# Side-chain swaps in a minibinder against a RelE/ParE family toxin

The target was a bacterial type II toxin-antitoxin system RelE/ParE family toxin.

Target sequence: MRVFKTRTFQRWAAKSGVTDAMLRDVIAQMERGLIDVDLGGHLYKQRVALPGRGKSGSTRTIIATRFVDVLFFLYGFEKNDRDNISAKELALYRRLAHELLDMNDMQIVAALGKQILTEVSR

Starting binder sequence: PPKIIPTVELIEQILKFLILYFMAATGKGKGNPDNIDAFDPTSDEPLSPEEKAAFKKKGDEGYERLKRRAAENDRLKAEQQ

Computed backbone of the complex, before any changes:
Amino acid sequence: MRVFKTRTFQRWAAKSGVTDAMLRDVIAQMERGLIDVDLGGHLYKQRVALPGRGKSGSTRTIIATRFVDVLFFLYGFEKNDRDNISAKELALYRRLAHELLDMNDMQIVAALGKQILTEVSR
Amino acid sequence: PPKIIPTVELIEQILKFLILYFMAATGKGKGNPDNIDAFDPTSDEPLSPEEKAAFKKKGDEGYERLKRRAAENDRLKAEQQ
Repeated sequence: MRVFKTRTFQRWAAKSGVTDAMLRDVIAQMERGLIDVDLGGHLYKQRVALPGRGKSGSTRTIIATRFVDVLFFLYGFEKNDRDNISAKELALYRRLAHELLDMNDMQIVAALGKQILTEVSR
Repeated sequence: PPKIIPTVELIEQILKFLILYFMAATGKGKGNPDNIDAFDPTSDEPLSPEEKAAFKKKGDEGYERLKRRAAENDRLKAEQQ
């Protein structure tokens, strides 16, 4: 499965100390069926434990995937920084997931070339 | 006749409007709602209540515009099938 980050997620992860190894751990948990929140529309909200923090006191990530061939980390935030995602935000995330998950290989190459996305190495 | 917005361009637009909502919700970040390319949603700088309201308003305007453009893309793609 190919895994990608949005530019905004990459910036947040770098600032927050969230590494690609930690992201691979989240993916492994999801593949075992450990889903924190199913938002519908192939969207998931998953916790990422930071070093020295418990799972409940750590970050949240928004993920788009069908668990087939691609997975996208869309956005990350700390629990204390904001309230729950609003209905309008969720609608935008659902449309984003629809567009991302329907991309062909040439569109993925274009998104990578524009640095809209970066790929998580395996 | 209206043209289909390329998928990658539509993705870029959705991501930009999500940044506006994120900054409005957290009350933190750096940028001007009229210059979306200058946004830094990862900044810890607090936004004034006026800035939060402006980011929310710009996000709502973009949300409505994006809904219409996405629906038009869907219609045009269906016509090409």

All structures and binding outcomes here were computed, and none was measured in an experiment.

## Where the binder's helices meet the target

The first candidate carried I11D in binder helix 1, and all told it was predicted to bind far more weakly than the starting design. The isoleucine had nestled among target L96, E99, L100 and M103. Aspartate still reached L96 and L100, but lost M103 and brought a negative charge close to E99. Binder T7 also lost its hydrogen bond to target Q107. Placing a charge in a greasy patch, beside another of the same sign, probably explained the drop. The starting design remained the current lead.

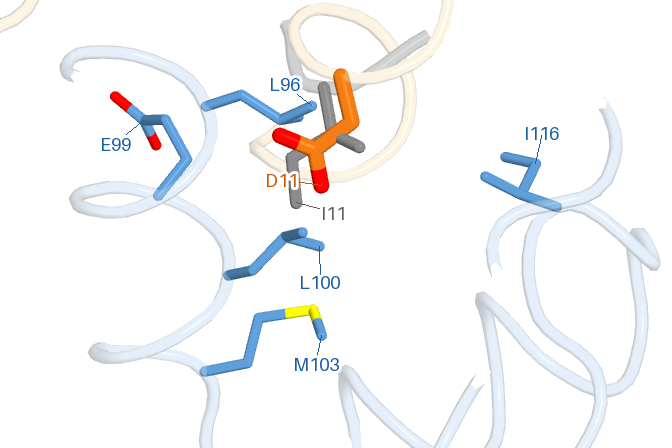
Binder swap I11D, with the old side chain in gray, the new one in orange, and target L96, E99, L100, M103 and I116 in blue. Here and below, any dashes link polar atoms that lie close in one sampled model; some don't hold up in repeat predictions, and the text doesn't count them.

The A70F swap in helix 2 was a predicted improvement on the current lead. Alanine had touched only target R95, whereas the phenylalanine ring reached L92 as well. Binder L66 also settled against L92, although the hydrogen bond from binder T7 to target Q107 disappeared. Better coverage of that nonpolar leucine was a plausible source of the gain, and A70F was carried forward.

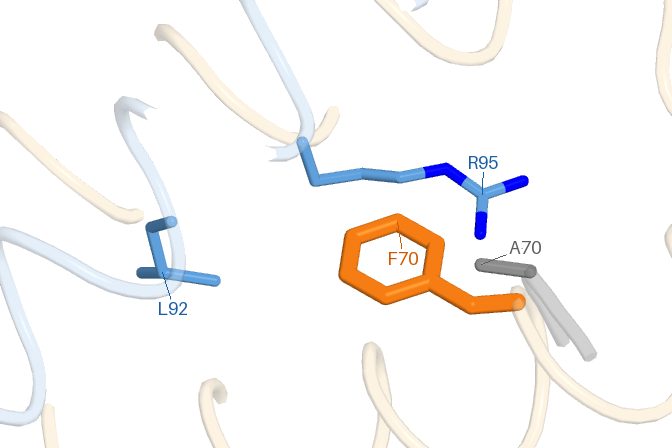
Binder swap A70F beside target L92 and R95.

Against the current lead, Y63F in helix 2 was computed to be about equivalent. Tyrosine had rested on target K88 and L92, and phenylalanine kept both while adding A91. The two side chains differ only by a hydroxyl group, which apparently contributed little here. The swap was not kept.

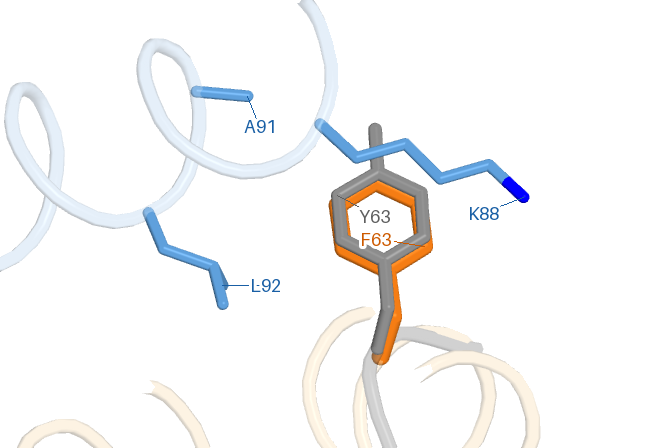
Binder swap Y63F with target K88, A91 and L92.

## The flanks of the helical interface

Under A25E, late in helix 1, predicted affinity for the target went down. Glutamate lay against target R82, as alanine had, but formed no salt bridge with it. Binder T7 regained its hydrogen bond to target Q107, while binder L66 left target L92. A carboxylate is costly to strip of water, and this one may have paid that cost without gaining a partner. The current lead kept A25.

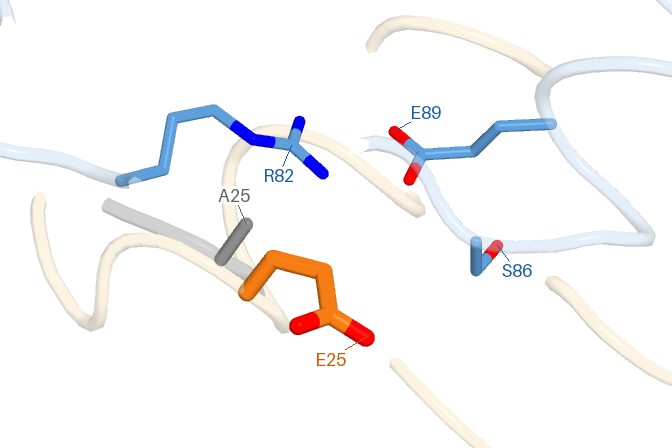
Binder swap A25E near target R82, S86 and E89.

The L10F candidate, altered in helix 1, showed diminished binding in the prediction. Both leucine and phenylalanine leaned on target E99, so the larger ring found no new partner. Elsewhere, binder T7 gained a hydrogen bond to target Q107, and binder F22 met target R82. These contacts did not explain the decline, and the swap was dropped.

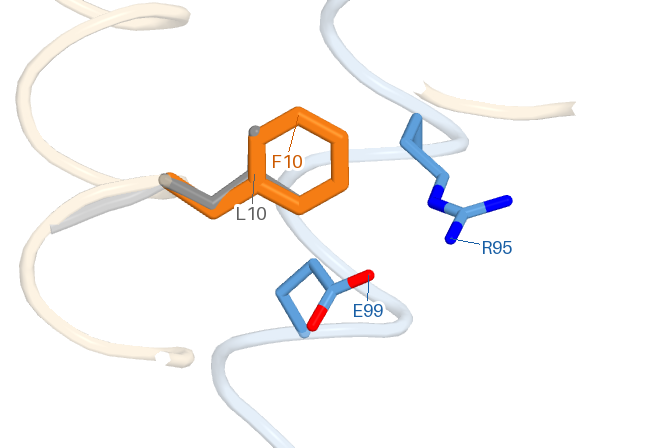
Binder swap L10F alongside target R95 and E99.

All told, the Y63V candidate was expected to bind more weakly than the current lead. The short, branched valine on helix 2 still touched target L92 but no longer reached K88, and binder L66 lost its contact with L92. Since phenylalanine had been tolerated, this position seemed to need the reach of a ring, which can lie along the carbon chain of a lysine. Y63 stayed.

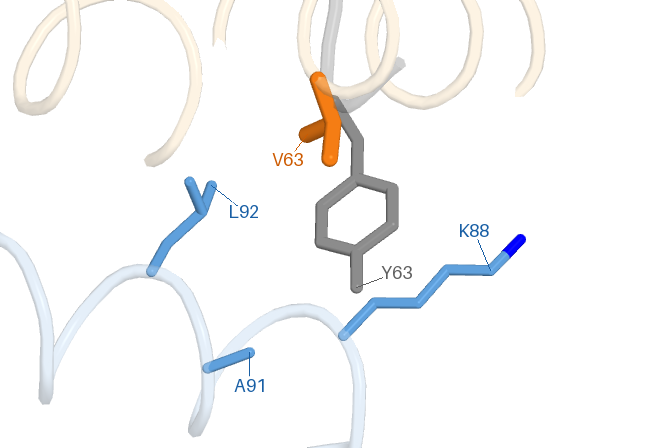
Binder swap Y63V with target K88, A91 and L92.

## The loop and the body of helix 1

The T42Y swap, in the binder's loop, brought essentially no predicted change from the current lead. Threonine had touched target R11 and made a backbone hydrogen bond with K15. Tyrosine kept both, met target W12 and hydrogen-bonded to the backbone of target T8. The added contacts did not translate into an advantage, and T42 was retained.

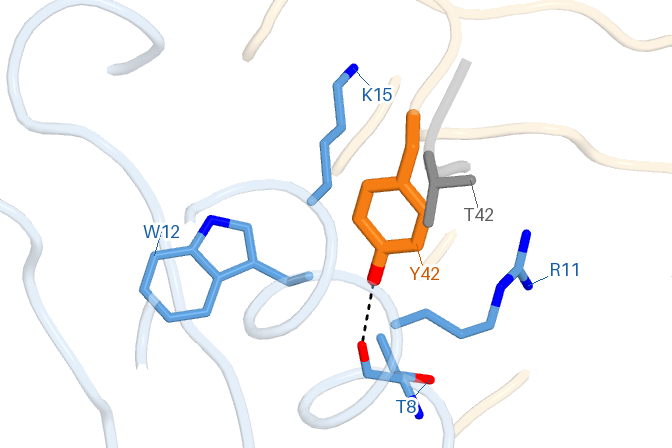
Binder swap T42Y among target T8, R11, W12 and K15.

Compared with the current lead, I14F in helix 1 was far weaker in modelled binding. The ring touched the same target residues as isoleucine had: L92, R95 and L96. Around it, however, binder L10 lost target E99, binder L18 lost target E89 and binder A25 lost target R82, while binder F70 gained E99. Losses spread along the helix suggested that the ring was too bulky for its site and disturbed how the helix sat. I14 stayed.

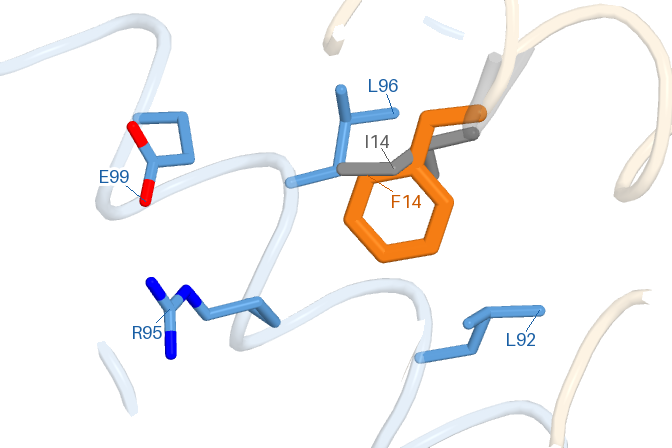
Binder swap I14F facing target L92, R95, L96 and E99.

Under F22Q, farther along helix 1, computed affinity went up. Glutamine rested against target Y75, just as phenylalanine had, and the only other change was that binder I14 lost touch with target R95. The contacts therefore offered no clear explanation. A polar amide may simply have suited a neighborhood that included the charged target residues R82 and E89. F22Q joined A70F in the current lead.

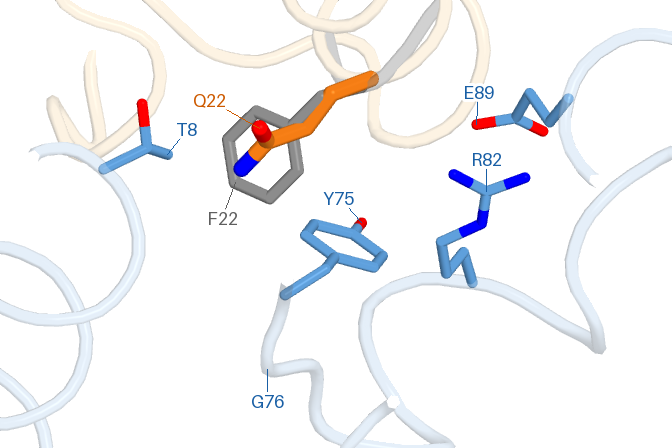
Binder swap F22Q with target T8, Y75, G76, R82 and E89.

## Around target R95 and E99

The L10K candidate had diminished predicted binding. From helix 1, lysine kept leucine's contact with target E99 and added a salt bridge to it, but also came close to the positive charge of target R95. Binder I14 regained R95, whereas binder V8 lost target Q107 and A111, and binder A25 lost target R82. Repulsion and those losses may have outweighed the salt bridge, and the swap was set aside.

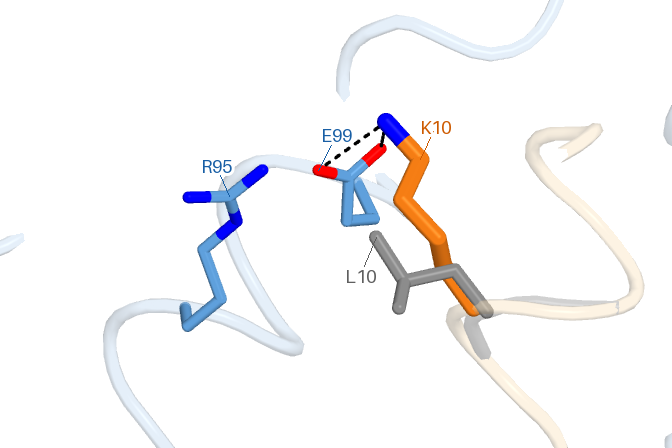
Binder swap L10K beside target R95 and E99.

Overall, the L10Q candidate was modelled as binding more weakly than the current lead. Glutamine traded leucine's nonpolar contact with target E99 for a hydrogen bond. Binder I14 again met target R95, but binder V8, A25 and L66 lost target A111, R82 and L92, respectively. With aromatic, charged and neutral polar replacements all falling short, repulsion could not be the whole story. Leucine's moderate size and nonpolar surface seemed the better fit, and it stayed.

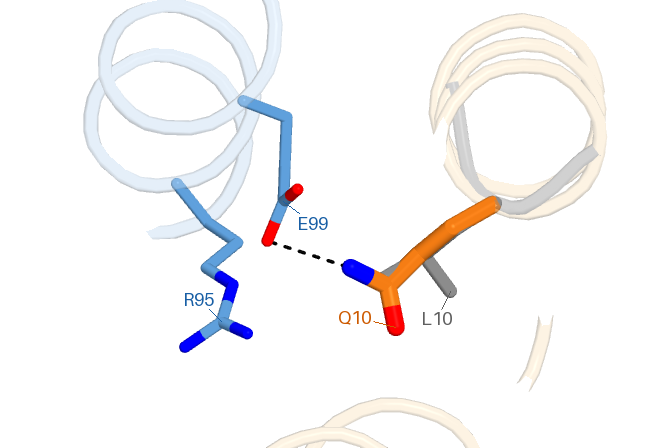
Binder swap L10Q near target R95 and E99.

The F70I swap in helix 2 was a predicted regression from the current lead. Isoleucine held on to target R95 but gave up L92. Binder F17 gained contact with that leucine as binder Y21 lost it, and binder K56 no longer sat near the like charge of target K88. Neither alanine nor isoleucine had reached L92 from position 70, which supported the idea that spanning L92 and R95 gave the ring its value. F70 was kept.

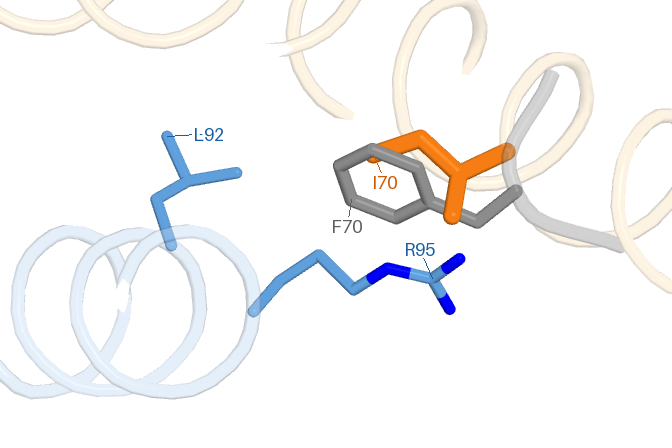
Binder swap F70I with target L92 and R95.

## Loop positions and the contact face of helix 1

Set against the current lead, the loop swap F39I gave stronger predicted binding. Both side chains only grazed target R11, so direct contact did not account for the gain. Elsewhere, binder K28 came to rest against target D81, and binder T42 against target K15. The swap may have acted indirectly, by letting the loop settle more snugly. F39I was carried forward with A70F and F22Q.

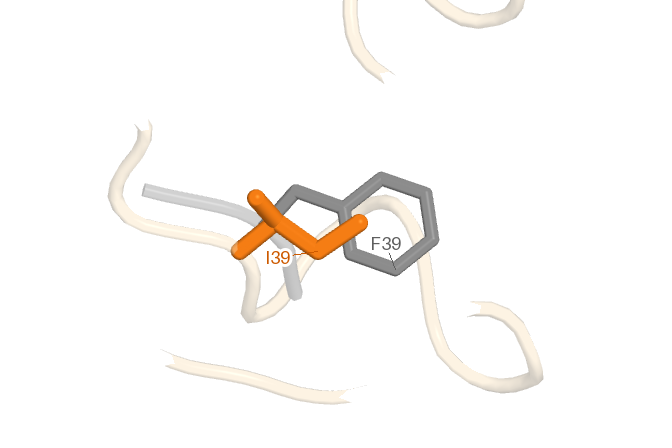
Binder swap F39I, with no target residue near enough to be drawn.

Under I14R in helix 1, expected affinity fell sharply. Arginine abandoned isoleucine's contacts with target L92, R95 and L96, and instead lay against E99 in a salt bridge. Binder T7 exchanged its contact with target E99 for a hydrogen bond to Q107, and the newly gained contacts of binder K28 and T42 were lost. Together with I14F, this suggested a site that needed a side chain both compact and nonpolar. The current lead kept I14.

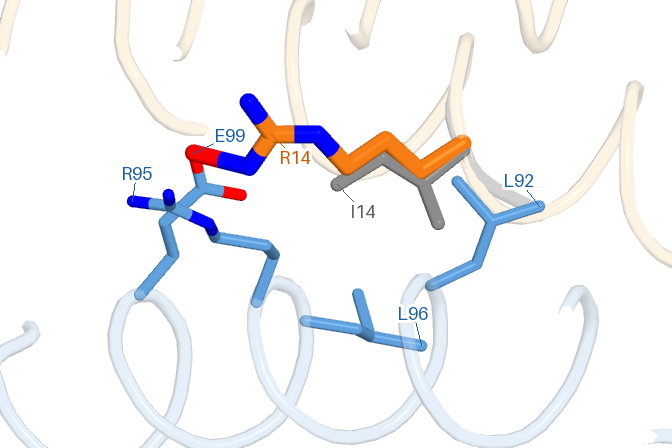
Binder swap I14R facing target L92, R95, L96 and E99.

In the T26H candidate, changed at the end of helix 1, predicted binding was preserved. Histidine kept threonine's contacts with target D81 and R82 and added a hydrogen bond to target Y75, while binder K28 no longer rested against D81. The gain and the loss may have offset each other. The swap was not adopted.

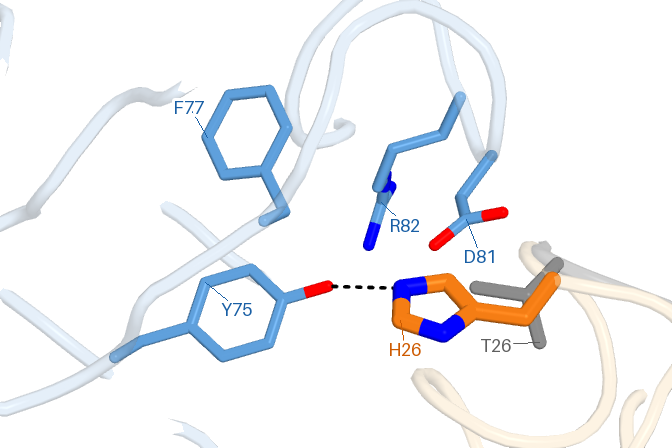
Binder swap T26H among target Y75, F77, D81 and R82.

All told, the loop candidate T42Q was predicted to bind about as well as the current lead. Like threonine, glutamine touched target R11 and W12 and made the backbone hydrogen bond with K15, though it no longer lay against that lysine. That bond had persisted with threonine, tyrosine and glutamine alike, which may be why the side chain mattered so little. T42 stayed.

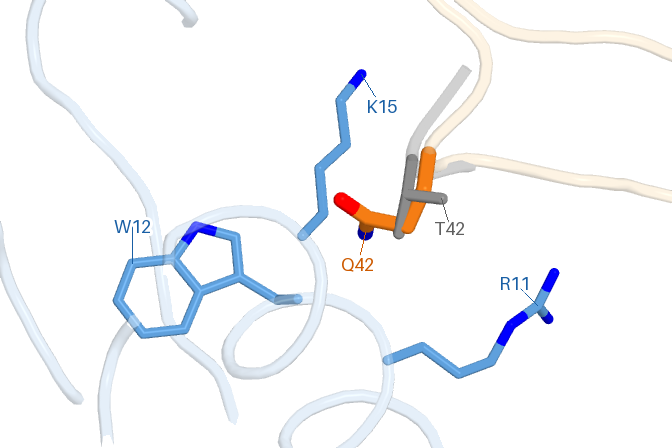
Binder swap T42Q beside target R11, W12 and K15.

## The interface as a whole

The best design combined F22Q, F39I and A70F. It was predicted to bind far better than the starting design, and its interface was modelled with confidence.

Final binder sequence: PPKIIPTVELIEQILKFLILYQMAATGKGKGNPDNIDAIDPTSDEPLSPEEKAAFKKKGDEGYERLKRRFAENDRLKAEQQ

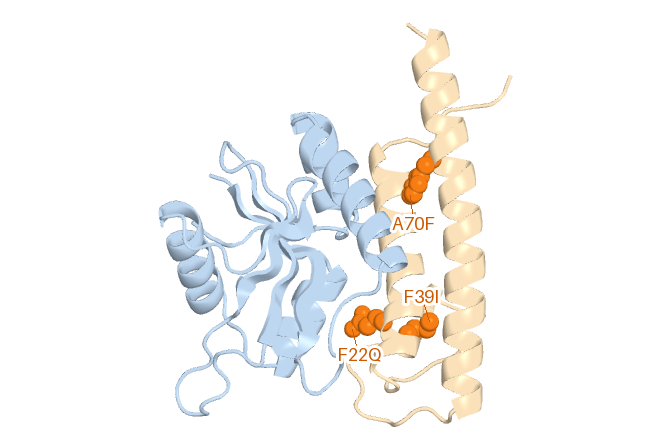
The final complex, with the target in pale blue, the binder in pale orange, and the side chains that differ from the start as orange spheres.

The predictions favored a binder that covered the target's nonpolar stretch of L92, L96 and L100. On helix 1, that meant aliphatic side chains: leucine at 10 and, above all, isoleucine at 11 and 14. On helix 2, it meant aromatic rings, with tyrosine or phenylalanine at 63 and phenylalanine at 70. Away from this patch, glutamine was preferred to phenylalanine at binder position 22, as was isoleucine at 39, while 26 and 42 tolerated the replacements tried.

Binder L15, L18 and Y21 extended the nonpolar contact, and binder E12, K28, D40, D60 and D74 formed salt bridges with target K114, D81, R11, K88 and R95, respectively, though none of these positions was varied.

The predictions most strongly disfavored an acid at binder position 11 and a bulky or charged side chain at 14. They also went against smaller side chains at 63 and 70, and against glutamate at 25. A new salt bridge or hydrogen bond to target E99 did not make up for removing a well-fitted nonpolar residue.